# An antibody Fv against a GntR C-terminal domain

The binder covers a largely polar surface, two helical stretches and the loop between them, on the GntR C-terminal domain-containing protein of Paenalcaligenes hominis. All structures and binding effects here are computed predictions, not laboratory measurements.

Target: MPDAVILGSSPIDLMNARLVLEPAIAATAAMHASTQDIHSMQDLIERGRQAQTPQEWEHWDSALHQRIGDATHNQLLQYFYRVLSVARSQTEWGRLRQQTLNTKNQQLYSEQHAAILQAIQARAPQEAAECMRTHLHTVKRTLIDGIDL

Starting Fv: VH: DVQLQESGPSLVKPSQTLSLTCSVTGDSITSKLWSWIRKFPGNRLEYMGYVSQSGTTTYNPSLKSRISITRDTSKNQYYLDLNSVTTEDTATYYCANLSYGYWGQGTLVTVSA VL: DIVLTQSPATLSVTPGNSVSLSCRASQSVESLVHWYQQKSHESPRLLIKAASTLDSGIPSRFSGSGSGTDFTLSINSVETEDFGMYFCQQRYEEITTFGGGTKLEIK

This is the structural model for those sequences.
């Protein structure tokens, strides 16, 4: 993948790509995640919940979404999410996260992460996709549109 | 206020198991990640591992075959067991939550014949 | 393992002067370096989070900077209570590591 294309993507383009791909990735993880995958996702959610800076939050949030991709046990889906992770590493995304993350929306995101994992643990692919979609819409509204929740 | 307090023996013989207790007050043991860290003579700090909110554990690979971290939610305590100790395990042992900056006072454990 | 190398090992300073302490990581850790102070017979005290964010209650004479592999803790106008050990820590990996420390002592 050309790095210039990925790193040149706007935060809006990144969120729209995530909305296309990540709900389906979560649904696939619900069908294929091992018990160990689920425990690892739970630990990553807890690290994010306890993050004391936007940089720590971003690190553990990205790790959680990658772990969900890994739980599909499909190398192409893992690779596609890794492309999104590279786009998330750009300075503009980090700056928006620093400007918008607060205790209230961090708590809400953590609750939404728990709901996604609960659907994956319950082997409910449609629910996992819907929980992920709801989460990503919340992120888009708070980070891109500036709506305070 | 959250407080952490280490307890256990100050002297352990080589080849035995070092066992320490961390008592937590002001918070539930199931609400956070809880760690063990040690400081060797000469001021080197080593992260040993943690027990998560769900009760799962992750250990420093250098200690994996010797370390066990457990908890008792009814006593609001978590524990360190380090097997087959040598004099190189002499250190001050801390319980901690690193995300919130909570540390116990530390307890010196000397391993000697 | 990510190795953190702190320099200098010992730094002697007259109160009122300013100092900078260095921490270098063996690979990029982004901004995920924390700084601690530890005085004799005390537990470590968190000073700086994620390279540059002061922890609550830490005096403004402390500041941090850096990203990637090179990080700096600065103390403007050192006070007598500032003497002790200073450690950096990477929070990039699940199993964290610490630097070897810098001893700040009175000149």

Numbering is sequential along each chain, and binder residues are marked heavy or light. Each design is built from and compared with the reference, the best design so far.

## Around target R47 to H59

The first edit is light L32->V, at a CDR-L1 leucine that rests against target Q55, E56 and H59. This design is predicted to bind far worse than the starting Fv. No reliable pose emerges, but valine is shorter and branches earlier, so it probably cannot span those residues.

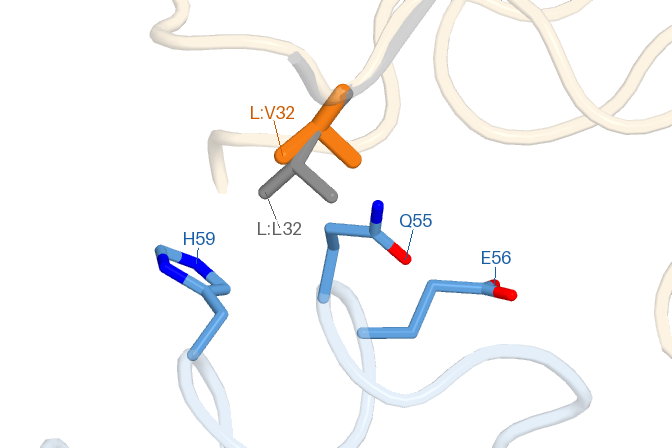
Light L32->V, laid onto the reference pose near target Q55, E56 and H59, with the old side chain gray, the new one orange and target residues blue. In every panel, a dashed line is a polar contact in that particular model; the description keeps to bonds found in a majority of the models.

Heavy L33->P replaces a CDR-H1 leucine lying against target R47. Predicted binding is far worse, and the binder's placement becomes uncertain. Proline lacks leucine's reach and backbone NH, and may also distort the loop.

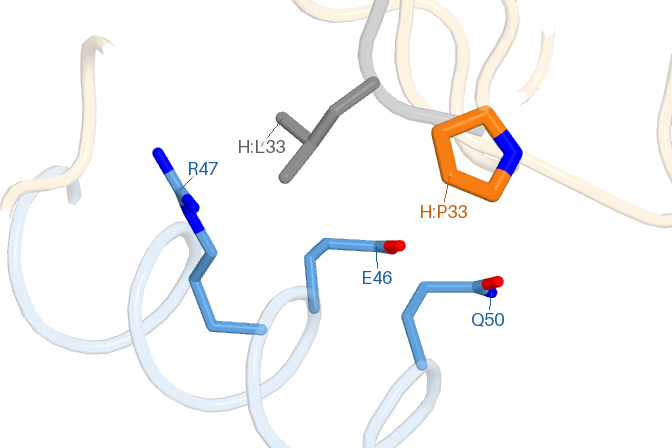
Heavy L33->P with target E46, R47 and Q50.

In CDR-H3, heavy Y100->A removes a ring that contacts target Q50 and Q52. The design is predicted to bind much worse and yields no trustworthy complex. A methyl group presumably cannot replace the broad face that tyrosine offers these glutamines.

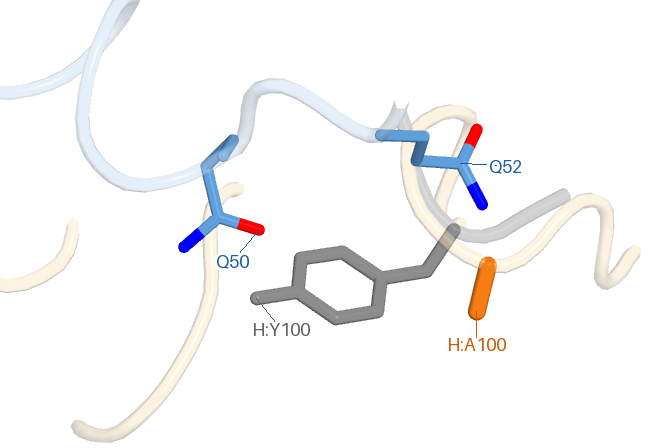
Heavy Y100->A beside target Q50 and Q52.

Light A50->F changes a CDR-L2 alanine touching target T53 and Q55. The prediction is for far worse binding. Without a dependable pose the cause is a guess, but the ring may be too large for the space.

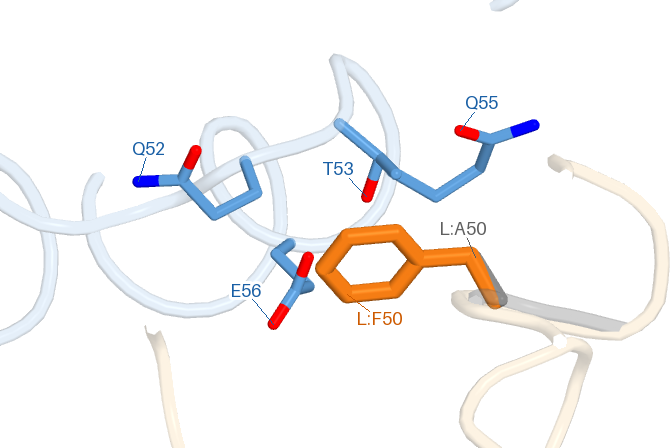
Light A50->F, laid onto the reference pose, with target Q52, T53, Q55 and E56.

Light A50->S changes the same alanine next to target T53 and Q55. This design is predicted to bind better and becomes the reference. Serine keeps both contacts and adds a hydrogen bond to target T53, suggesting that a small hydroxyl side chain suits this polar spot.

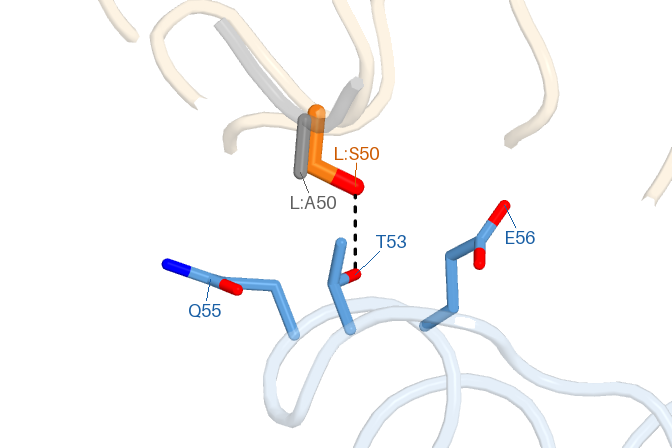
Light A50->S with target T53, Q55 and E56.

## The light-chain loops and CDR-H3

Light E30->Q + light E94->T removes two negative charges. Light E30 only grazes target H59. Light E94, in CDR-L3, sits near the like-charged target D43, contacts target W60 and makes a backbone hydrogen bond to target R47. Together the edits are predicted to bind better, and both carry forward.

Light Q30 stays peripheral, while light T94 keeps the backbone bond and leans on target R47. A salt bridge from light R91 to target E56, seen in the starting Fv, also returns. Reduced repulsion near target D43 is a plausible cause, though neither edit is tested alone.

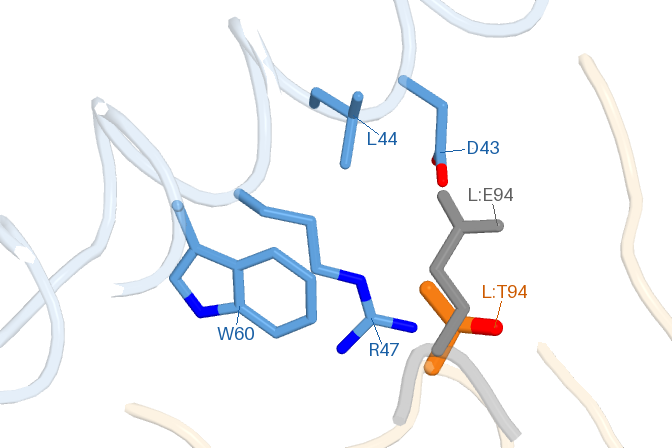
Light E94->T among target D43, L44, R47 and W60.

Next comes heavy Y100->S + light S50->V. In the reference, the tyrosine covers target Q50 and Q52 and hydrogen-bonds to the latter, while the serine bonds to target T53 and touches target Q55. The pair is predicted to bind worse and is dropped.

Heavy S100 has no consistent contact. Light V50 touches target T53, Q55 and E56 but makes no hydrogen bond. Elsewhere, light H34 loses its bond to target E56 and light T53 leaves target T53, while heavy T57 gains a backbone bond to target H39. Either edit could be responsible, although the alanine result at heavy 100 makes the missing ring a suspect.

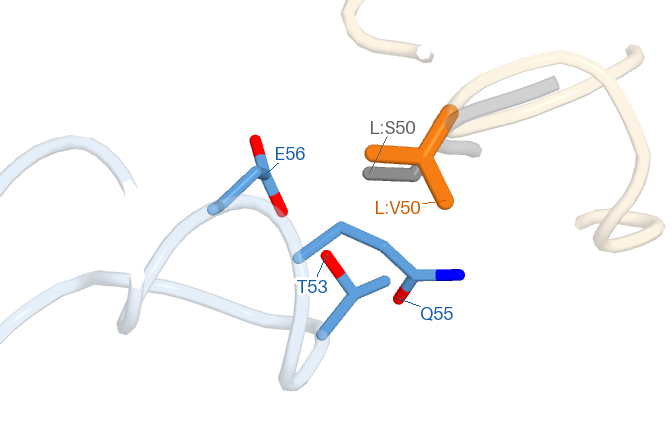
Light S50->V with target T53, Q55 and E56.

## CDR-H2 and target E46

Heavy S54->R replaces a serine that holds target E46 through backbone and side-chain hydrogen bonds. Binding is predicted to be worse. Despite its complementary charge, arginine loses both bonds and lies against target Q42. It is probably too long to engage an acid this close.

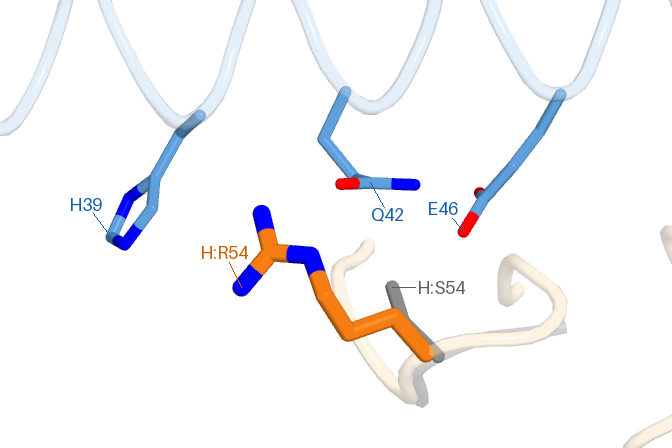
Heavy S54->R near target H39, Q42 and E46.

## Along target Q50 to W60

Light L32->T revisits the leucine spanning target Q55, E56 and H59. The design is predicted to bind far worse. Threonine reaches only target H59, light H34 loses its bond to target E56, and light S50 loses contact with target Q55. Valine and threonine share a short, branched shape, so reach and shape likely matter more here than polarity.

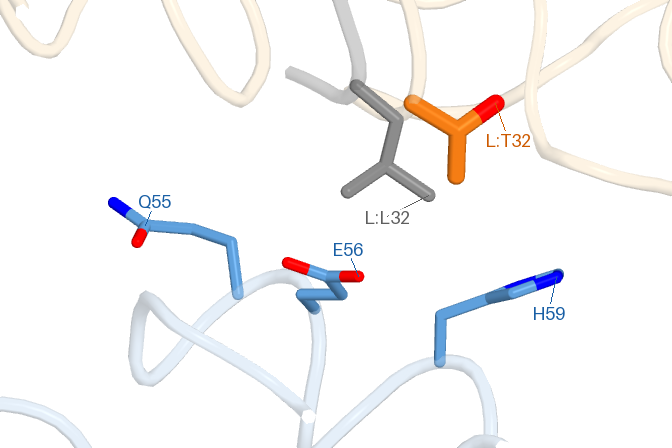
Light L32->T facing target Q55, E56 and H59.

Light S31->N + light Y92->K changes a serine that just brushes target Q55 and a tyrosine that lies against target H59 and makes a backbone bond to it. This combination is predicted to bind worse. Asparagine contacts target Q55 more fully, while lysine keeps only the backbone bond. Losing the ring against the histidine is the likelier cost, but the two effects cannot be separated.

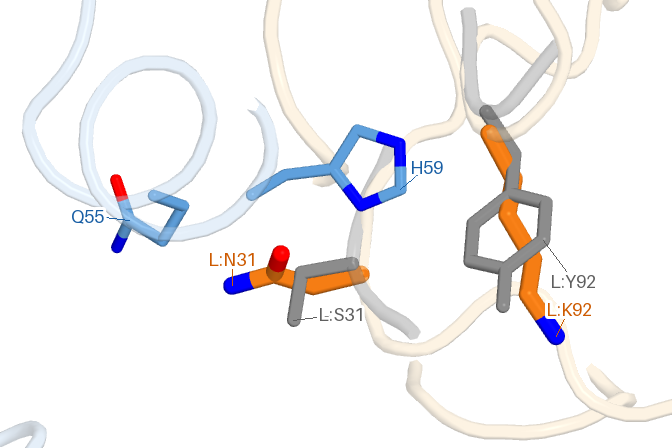
Light S31->N + light Y92->K with target Q55 and H59.

Heavy S99->N + light S31->E alters two serines with marginal contacts, the first to target Q50 and Q52, the second to target Q55. Predicted binding is about the same, so the reference stands. Heavy N99 touches target Q50 and hydrogen-bonds to its backbone, and light E31 touches and bonds to target Q55. However, heavy Y100 loses contact with target Q50. That loss, or the cost of stripping water from polar groups, may cancel the new bonds.

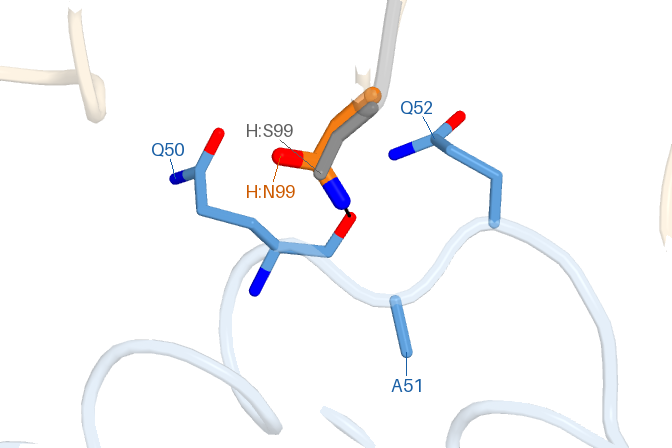
Heavy S99->N beside target Q50, A51 and Q52.

Light R91->E reverses the charge of the CDR-L3 residue that forms a salt bridge with target E56. The design is predicted to bind better and takes over as the reference.

Light E91 sits against target E56 despite their like charges, and it touches and hydrogen-bonds to target W60. The framework residue light K49 now contacts target E56 and supplies the salt bridge, while light H34 trades its hydrogen bond to that glutamate for packing. The likely benefit is that the tryptophan gains a partner while the acid still has a positive neighbor. Judging the original charge pair alone would miss this rearrangement.

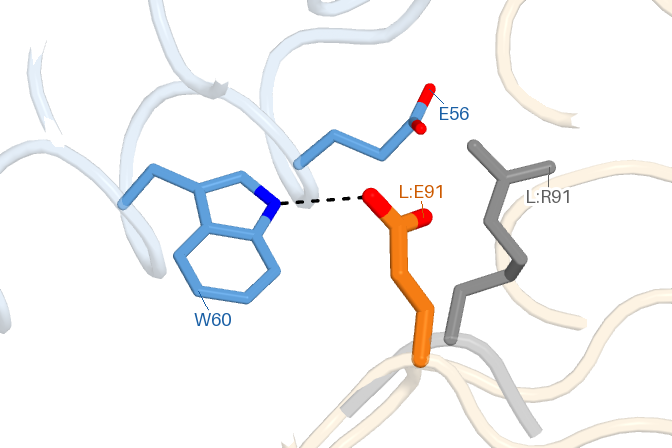
Light R91->E with target E56 and W60.

## CDR-H2 and CDR-L2

Heavy S54->H replaces a serine that now makes a backbone hydrogen bond to target E46. The design is predicted to bind about equally well and is not kept. Histidine touches target Q42 and, unlike arginine, still bonds to target E46, which may be why it is tolerated.

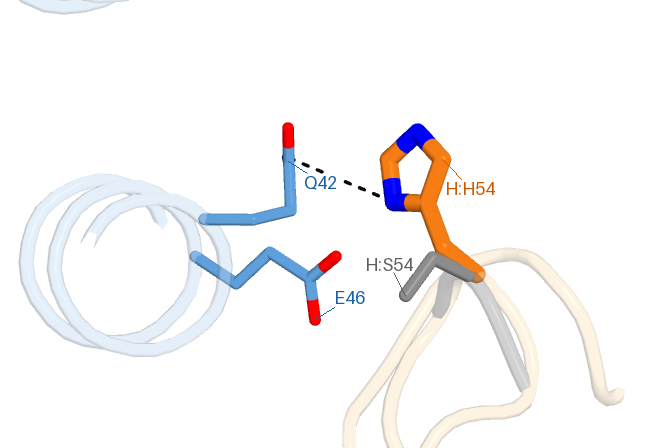
Heavy S54->H near target Q42 and E46.

Light S50->T adds a methyl group to the serine that bonds to target T53 and touches target Q55. Predicted binding hardly changes, so serine stays. Threonine retains those interactions and reaches target E56, while light H34 loses its contact there. The shared hydroxyl appears to be the useful feature.

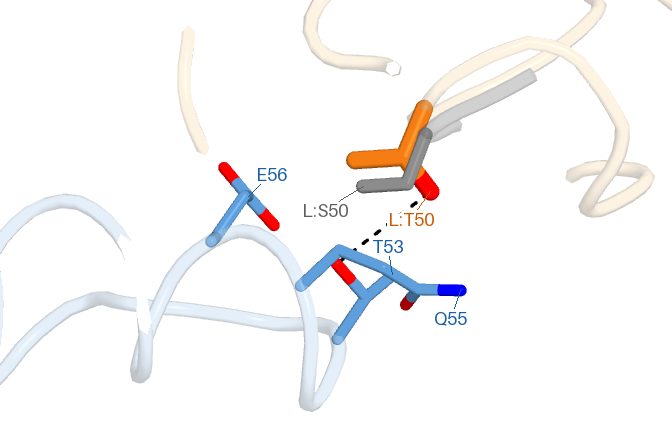
Light S50->T with target T53, Q55 and E56.

Heavy Q53->L changes a glutamine that lies along target E46 and makes a backbone bond to it. The design is predicted to bind much like the reference, which remains in place. Leucine preserves the packing, but the backbone bonds from heavy 53 and heavy S54 to target E46 disappear, as does a contact between light T94 and target W60. The contacts do not explain why these losses cost so little.

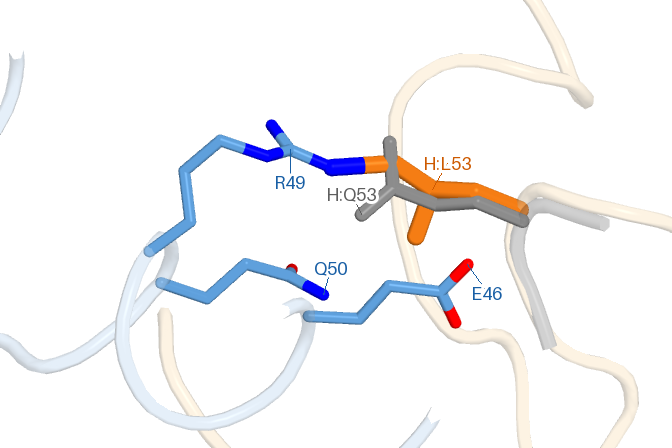
Heavy Q53->L with target E46, R49 and Q50.

## The whole interface

The best design carries light E30->Q + light A50->S + light R91->E + light E94->T and is predicted to bind far better than the starting Fv.

Final Fv: VH: DVQLQESGPSLVKPSQTLSLTCSVTGDSITSKLWSWIRKFPGNRLEYMGYVSQSGTTTYNPSLKSRISITRDTSKNQYYLDLNSVTTEDTATYYCANLSYGYWGQGTLVTVSA VL: DIVLTQSPATLSVTPGNSVSLSCRASQSVQSLVHWYQQKSHESPRLLIKSASTLDSGIPSRFSGSGSGTDFTLSINSVETEDFGMYFCQQEYETITTFGGGTKLEIK

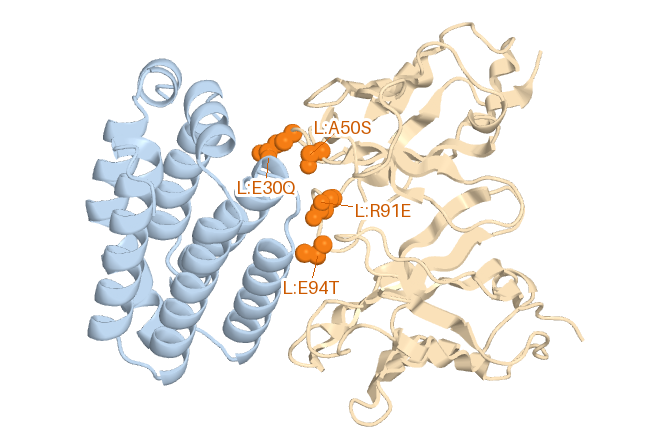
The final complex, with the target pale blue, the binder pale orange and side chains that differ from the start as orange spheres.

For packing, the predictions favor leucine at light 32 across target Q55, E56 and H59, leucine at heavy 33 against target R47, and tyrosine at heavy 100 over target Q50 and Q52. Tyrosine at light 92 probably belongs with them.

Among polar contacts, they favor serine or threonine at light 50 for target T53, and glutamate at light 91 for target W60, with light K49 available to pair with target E56. Serine or histidine at heavy 54 suits target E46. Neutral residues at light 30 and 94 are favored as a pair.

They argue against short branched residues at light 32, proline at heavy 33, a small residue at heavy 100, a bulky ring at light 50 and arginine at heavy 54. Extra hydrogen bonds at the margins need not improve predicted binding, so preserving the central packing comes first.